The target is a Fis family transcriptional regulator from Alteromonadales, possibly just one domain of the protein. The site is a patch of helices, strands and loops that mixes tryptophans and aliphatic side chains with acidic ones.

Here is the target sequence: MRKTDKKLDNNIRKILNEVCETALSQVEGFIWLTHQVSYDNFPETLYIMCAFEFNNDLDEAKRLKKDKLISDLICKKLAHINIKIKADKQVGFDTQQNCDSQNNGNWLQRLKLKR

The binder is an antibody Fv, numbered sequentially along each chain, and it starts as: VH: DVQLQESGPSLVKPSQTLSLTCSVTGDSMSDIAWSWIRKFPGNRLEYMGYVINEDNKDYNPSLKSRISITRDTSKNQYYLDLNSVTTEDTATYYCANRRLRYWGQGTLVTVSA VL: DIVLTQSPATLSVTPGNSVSLSCRASQSVIHSLHWYQQKSHESPRLLIKYAALRASGIPSRFSGSGSGTDFTLSINSVETEDFGMYFCQQSFESNYTFGGGTKLEIK

Predicted starting complex, target first:
């Protein structure tokens, strides 16, 4: 990883940690988020996965538009550091419940598949 | 609320099969998988595995050759069978849901001649 | 297997003081790390789920932080009922593992 890529990755991580803290406090059932990126084709390769504990939590969040609240916040904060993403393609949502049922709880395996 | 209770023998001889039952009362719509955990003397915890149904279960690789976890949905019961036990299998055995939010009280099983 | 290393093994504290317990993972578990308390003759009790979320009914003096490989459980103003064993546990892989524990004892 190049020195400039490492600095950029650190800035993205700081921004996404702020989003995570906000989502933990404001969105019921949200548990964490993580990102995947390749700096060879940035920012198009940046992908943010937001995890909820149960399927019902995610369904209710979508009904109340809390998923849009999270994706809008991600886009807004990344824009402050001159990173523009397309939320409909670069922000995704998943659940621990589906990871358990479909991947035996193995997020390492599941995250490779969700891009 | 979900309540879990372990039952079975407190003493098992070496080379025999350790068999325990977990009885579940109450229910949560989100809890479809059930686990066994054990705590050795010296406070080391070991996750043993879980069961959802006959086709969806998984075991700790270190126990894979000797362990079976099964369920009887008509009785709301889950079972642990651990074959060919040695004194090193002496532990307190807990049943719990997959996410380890609800635990039984634990049952001490001693393996001794 | 993902190895969780807890430190210190024993932590002696006078009630009213604050403490921090460390859990370090051999590889990233993102936020899939949980903290349990176990007192003598009791079952483990969930304190913190997903690194930072307090479980239902857990006093606010318990808090968690960290992500990836380095995690901390903090207890502000330790009370006498807090003494006992503390374990971290990862759920990032299907084969869950636990840390070796930290014993919190009265100084």
């Amino acid at each position: 990883m190049r020195k400039t890529d490492k600095k950029l990755d650190n800035n993205i991580r700081k921004i996404l940690n702020e989003v995570c803290e906000t989502a933990l406090s404001q969105v019921e059932g949200f548990i964490w988020l993580t990102h995947q990126v390749s700096y060879d084709n940035f920012p198009e390769t940046l992908y943010i996965m937001c995890a909820f504990e149960f399927n019902n939590d995610l369904d209710e969040a979508k009904r109340l538009k809390k998923d849009k609240l999270i994706s809008d916040l991600i886009c807004k904060k990344l824009a402050h550091i001159n990173i523009k993403i397309k939320a409909d393609k670069q922000v995704g949502f998943d659940t621990q419940q589906n990871c358990d049922s479909q991947n035996n709880g193995n997020w390492l395996q599941r995250l490779k598949l969700k891009r | 609320d979900v309540q879990l209770q372990e039952s079975g023998p407190s003493l098992v001889k070496p080379s025999q099969t350790l068999s325990l039952t977990c009885s579940v009362t109450g229910d949560s719509m989100s809890d479809i998988a059930w686990s066994w955990i054990r705590k050795f003397p010296g406070n080391r915890l070991e996750y043993m595995g879980y069961v959802i149904n006959e086709d969806n279960k998984d075991y700790n690789p270190s126990l894979k050759s000797r362990i079976s976890i099964t369920r009887d949905t008509s009785k709301n019961q889950y079972y642990l069978d651990l074959n060919s036990v040695t004194t090193e299998d002496t532990a307190t055995y807990y049943c719990a849901n997959r996410r380890l939010r609800y635990w039984g009280q634990g049952t001490l099983v001693t393996v001794s001649a | 297997d993902i190895v969780l290393t807890q430190s210190p093994a024993t932590l002696s504290v006078t009630p009213g003081n604050s403490v921090s317990l460390s859990c370090r993972a051999s590889q990233s578990v993102i936020h899939s790390l949980h903290w349990y308390q176990q007192k003598s003759h009791e079952s483990p009790r969930l304190l913190i789920k997903y690194a930072a979320l307090r479980a239902s009914g857990i006093p606010s003096r318990f808090s968690g932080s960290g992500s990836g490989t380095d995690f901390t459980l903090s207890i502000n103003s330790v009370e006498t009922e807090d003494f006992g064993m503390y374990f971290c546990q990862q759920s990032f892989e299907s084969n869950y593992t636990f840390g070796g524990g930290t014993k919190l004892e009265i100084k």

Every structure here is predicted, and every change in binding is a model's estimate from those structures, with nothing measured.

At the outset, the light chain covers the target's hydrophobic residues, including Ile31, Trp32 and Trp107, while the heavy chain reaches Asp100 and Asn104. Both chains pair with target Glu53. Each design is compared with the parent sequence, meaning the best one so far.

We begin with asparagine in place of light-chain Lys49, and predicted affinity is about the same. This framework lysine's salt bridge to target Glu53 disappears, but the pose shifts and the heavy chain makes new polar contacts with target Asp100, which may compensate.

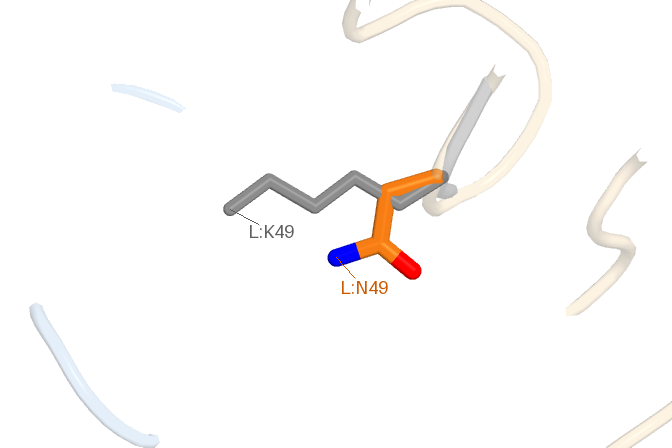
Asparagine in place of light-chain Lys49, with the old binder laid onto the new pose; close-ups show old side chains gray, new ones orange and target residues blue, though none is near enough here. In every panel, a dashed line is a polar contact in that particular model; the description keeps to bonds found in a majority of the models.

With phenylalanine in place of heavy-chain Arg98, the ranking holds level. A hydrogen bond to the backbone of target Asn104 gives way to a ring lying against Asp100, Asn104 and Gly105. Heavy-chain Arg99 also loses its salt bridge to target Glu53, so gains and losses may cancel.

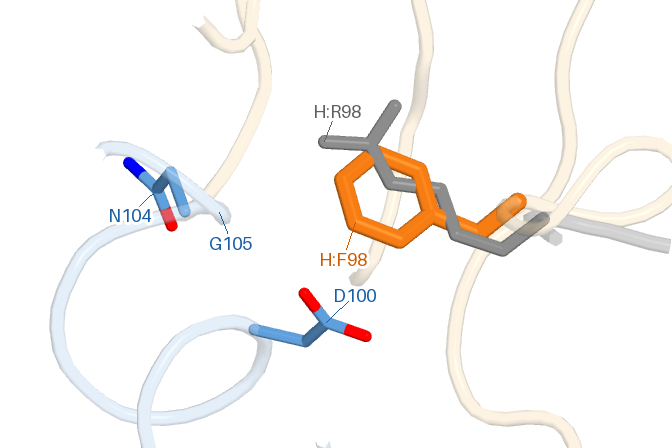
Phenylalanine in place of heavy-chain Arg98, with target Asp100, Asn104 and Gly105.

Phenylalanine in place of light-chain His31 ranks worse. The histidine rests against target Trp32, but the new design cannot be placed reliably, so there are no contacts to explain the drop.

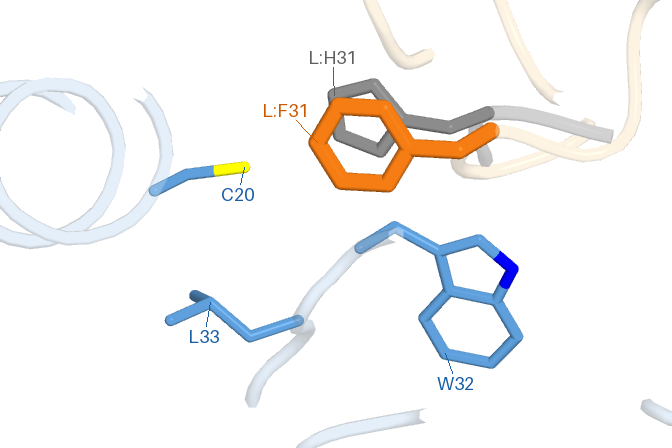
Phenylalanine in place of light-chain His31, with target Cys20, Trp32 and Leu33.

Tyrosine in place of the same His31 leaves predicted affinity essentially unchanged. It keeps the contact with target Trp32 and hydrogen-bonds to Asn17. Perhaps a ring here is better tolerated when it carries a polar group.

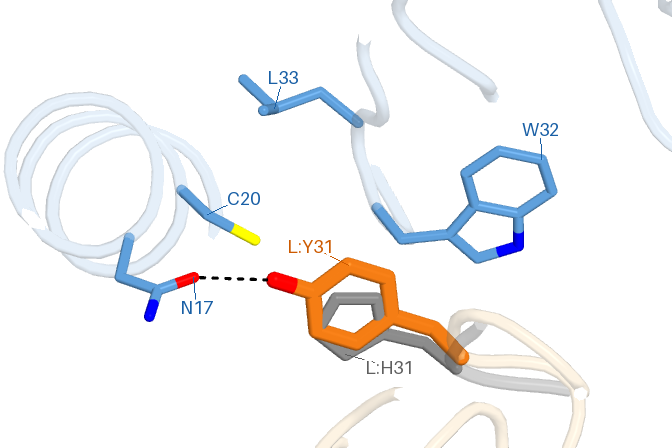
Tyrosine in place of light-chain His31, with target Asn17, Cys20, Trp32 and Leu33.

Next comes arginine in place of light-chain Ala52, and predicted affinity is higher. Alanine has no lasting contact, whereas arginine reaches from CDR-L2 to a target helix, hydrogen-bonding to Asn17, pairing with Glu21 and leaning on Leu24. That apparently outweighs a lost backbone hydrogen bond between light-chain Phe92 and target Trp107. This becomes the parent sequence.

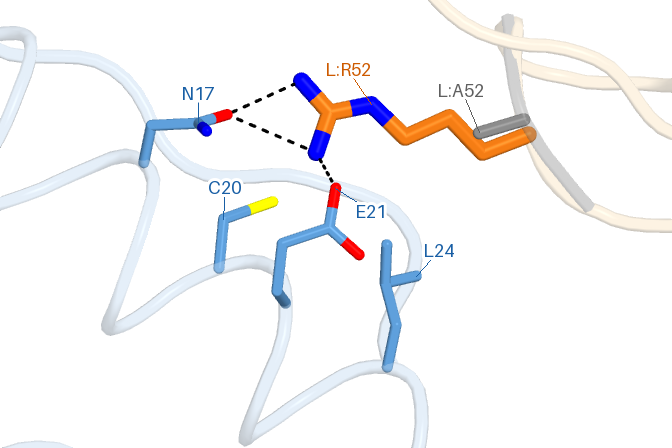
Arginine in place of light-chain Ala52, with target Asn17, Cys20, Glu21 and Leu24.

Glutamine in place of heavy-chain Asn56 makes no real difference to the ranking. The longer amide merely trades a glancing contact with target Asn104 for one with Ser101.

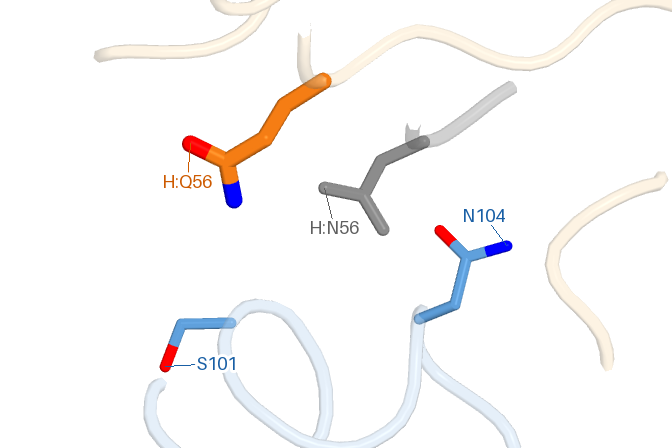
Glutamine in place of heavy-chain Asn56, with target Ser101 and Asn104.

When we put tyrosine in place of heavy-chain Arg99, predicted affinity stays level. The arginine lies against target Gln96 and forms a salt bridge with Asp100. Tyrosine lies against Phe54 and hydrogen-bonds to Asp100, seemingly an even exchange.

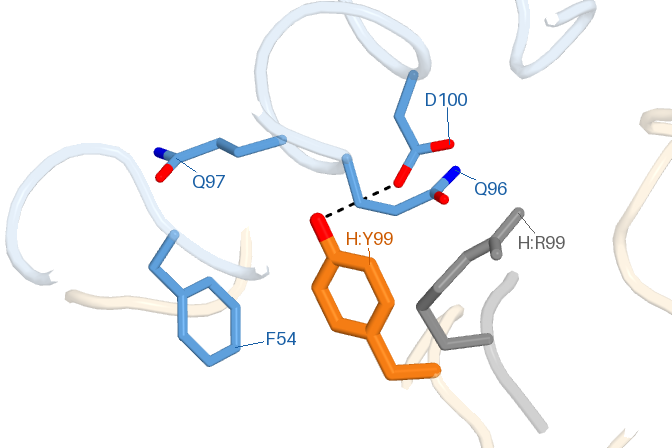
Tyrosine in place of heavy-chain Arg99, with target Phe54, Gln96, Gln97 and Asp100.

Glutamate in place of light-chain Ser32 ranks far better. Serine only grazes target Trp32 and Trp107, while glutamate hydrogen-bonds to both and presses against Trp107. A tryptophan's ring NH is a good donor for a carboxylate, which plausibly explains the gain. Light-chain Phe92 also recovers its backbone bond to Trp107, although light-chain Ile30 leaves target Thr34. We carry the glutamate forward.

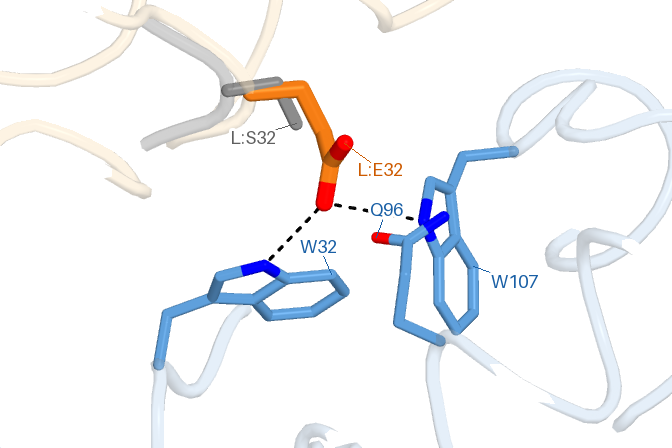
Glutamate in place of light-chain Ser32, with target Trp32, Gln96 and Trp107.

With phenylalanine in place of light-chain Glu93, predicted affinity hardly moves. This CDR-L3 glutamate skims target Gly105 and Asn106; the ring settles against Leu108, without evident benefit.

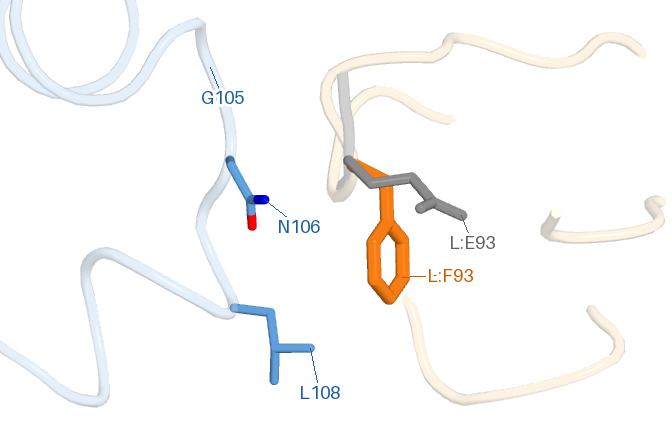
Phenylalanine in place of light-chain Glu93, with target Gly105, Asn106 and Leu108.

Serine in place of heavy-chain Asn56 ranks alongside the parent sequence. In this pose, neither side chain stays in touch with the target.

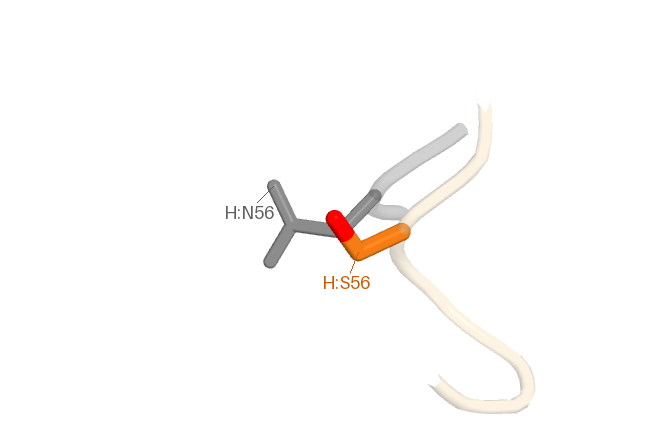
Serine in place of heavy-chain Asn56, with no target residue near enough to draw.

For threonine in place of light-chain Glu93, predicted affinity is higher, and the mutation joins the parent sequence. Threonine meets target Leu108, but phenylalanine does too, and both remove the charge. A compact side chain may fit better, though the contacts alone don't explain the difference.

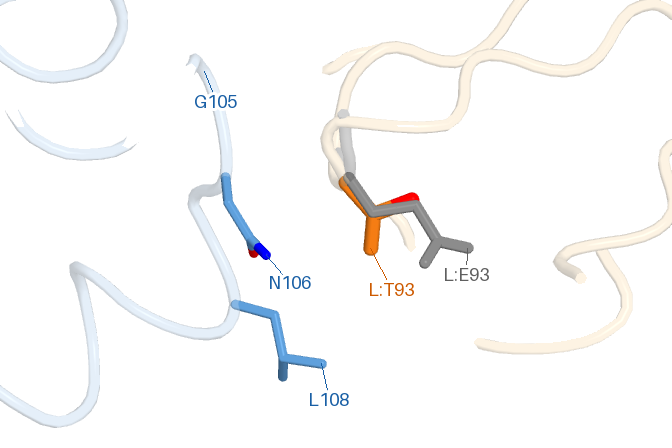
Threonine in place of light-chain Glu93, with target Gly105, Asn106 and Leu108.

Isoleucine in place of light-chain Leu53 is a draw in the ranking. Both isomers nestle against target Leu24 and Ile31, so this hydrophobic spot seems to accept either shape.

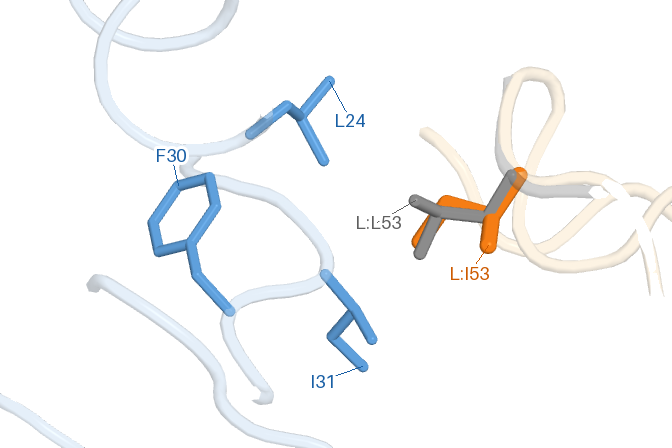
Isoleucine in place of light-chain Leu53, with target Leu24, Phe30 and Ile31.

Now we try asparagine in place of light-chain Tyr50, and predicted affinity is far lower. Tyrosine spans target Ile31, Trp32, Glu53 and Gln96 and hydrogen-bonds to Glu53. Asparagine keeps only Ile31 and Trp32, probably being too short for the rest. A new hydrogen bond from heavy-chain Asn56 to target Asn104 does not make up for it.

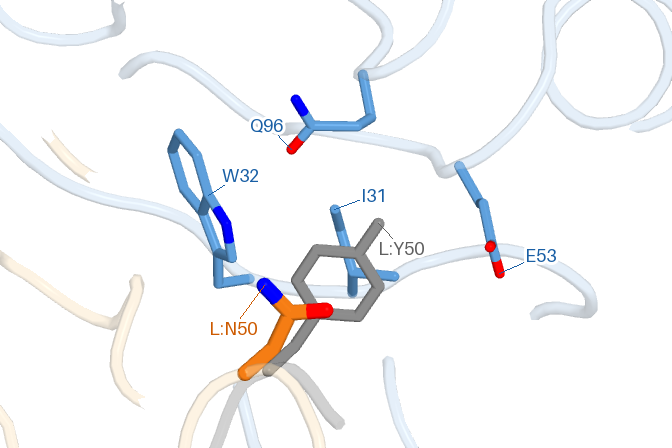
Asparagine in place of light-chain Tyr50, with target Ile31, Trp32, Glu53 and Gln96.

The next design combines glycine in place of heavy-chain Arg99 with three light-chain mutations: threonine in place of Glu32, lysine in place of Arg52 and leucine in place of Phe92. It ranks worse. Lysine keeps the arginine's helix contacts, but glycine gives up target Gln96 and Asp100. Threonine loses the hydrogen bonds to the tryptophans, and leucine loses the packing against target Trp107 and the backbone bond to Leu108. Light-chain Tyr50 also drops its hydrogen bond to target Glu53. The weaker hold on the tryptophans is a plausible cause, but no single mutation can be blamed.

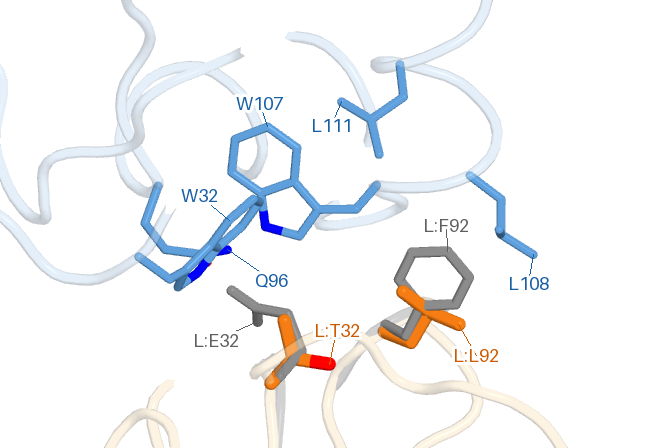
Leucine in place of light-chain Phe92 and threonine in place of light-chain Glu32, with target Trp32, Gln96, Trp107, Leu108 and Leu111.

Threonine in place of heavy-chain Asn53 leaves the ranking where it is. This CDR-H2 position makes no persistent contact with either side chain.

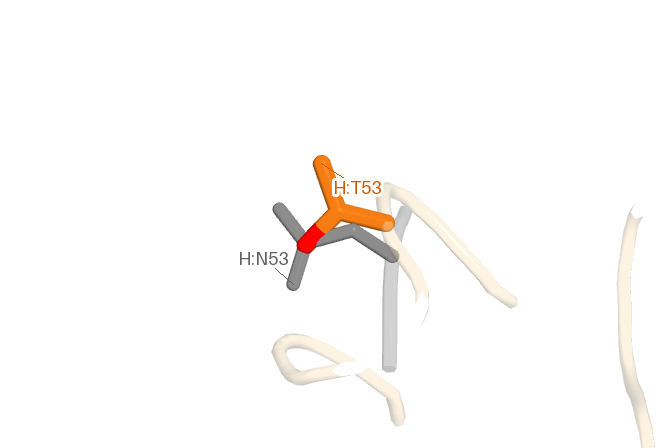
Threonine in place of heavy-chain Asn53, with no target residue near enough to draw.

Another combination puts lysine in place of heavy-chain Ile52, histidine in place of heavy-chain Arg98, glycine in place of light-chain His31 and isoleucine in place of light-chain Leu53. Predicted affinity is higher, and all four enter the parent sequence. The lysine gains only a faint contact with target Ser101. The histidine gives up arginine's hydrogen bond to target Asn104, and the glycine scarcely reaches Trp32. Isoleucine, neutral when tried alone, keeps the same neighbors. These contacts don't account for the gain, and we cannot credit any one mutation.

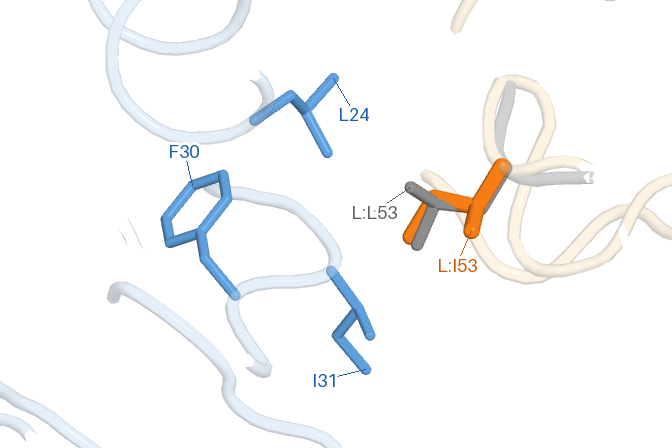
Isoleucine in place of light-chain Leu53, with target Leu24, Phe30 and Ile31.

Arginine in place of light-chain Tyr50 ranks far worse. It keeps target Ile31 and forms a salt bridge with Glu53, but abandons Trp32 and Gln96. Other contacts go too, including light-chain Lys49's salt bridge to that same Glu53. Together with the asparagine result, this suggests that neither polarity nor charge substitutes for tyrosine's broad ring.

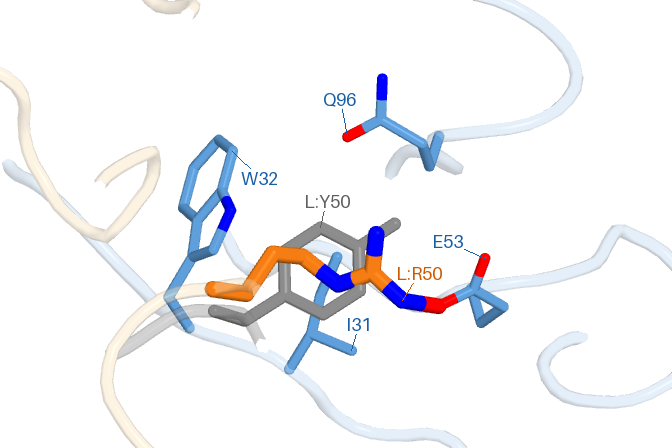
Arginine in place of light-chain Tyr50, with target Ile31, Trp32, Glu53 and Gln96.

With asparagine in place of heavy-chain Arg99, predicted affinity is much as before. The contacts with target Gln96 and Asp100 vanish, while heavy-chain His98 settles against target Asn104. The salt bridge to Asp100 appears dispensable.

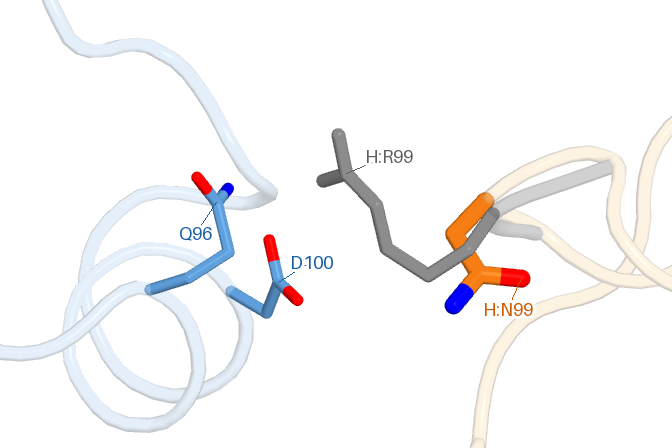
Asparagine in place of heavy-chain Arg99, with target Gln96 and Asp100.

The best design overall therefore carries heavy-chain Lys52 and His98, with light-chain Gly31, Glu32, Arg52, Ile53 and Thr93. It ranks far better than the start, and its interface is predicted with confidence.

Its sequence is: VH: DVQLQESGPSLVKPSQTLSLTCSVTGDSMSDIAWSWIRKFPGNRLEYMGYVKNEDNKDYNPSLKSRISITRDTSKNQYYLDLNSVTTEDTATYYCANHRLRYWGQGTLVTVSA VL: DIVLTQSPATLSVTPGNSVSLSCRASQSVIGELHWYQQKSHESPRLLIKYARIRASGIPSRFSGSGSGTDFTLSINSVETEDFGMYFCQQSFTSNYTFGGGTKLEIK

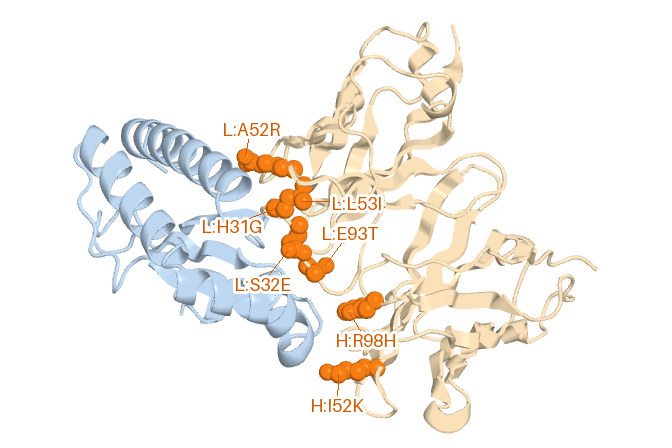
The final complex, with the target pale blue, the binder pale orange and side chains that differ from the start as orange spheres.

So what does this target want? The predictions favor an interface carried mainly by the light chain. There, position 50 wants tyrosine, spread across target Ile31, Trp32, Glu53 and Gln96. Position 32 wants a hydrogen-bond acceptor long enough to reach target Trp32 and Trp107, as glutamate is. Position 52 favors a long, positive side chain facing target Glu21, and position 53 takes leucine or isoleucine. At 93, compact threonine is preferred beside target Leu108. Phe92 covers target Trp107 and Leu108 and seems worth keeping, though it is never changed alone.

The heavy chain looks more permissive, since single mutations at 53, 56, 98 and 99 change little. What the predictions advise against is trading light-chain Tyr50 for a short amide or a positive charge, putting phenylalanine at light-chain 31 and, more tentatively, loosening the hold on the target's tryptophans.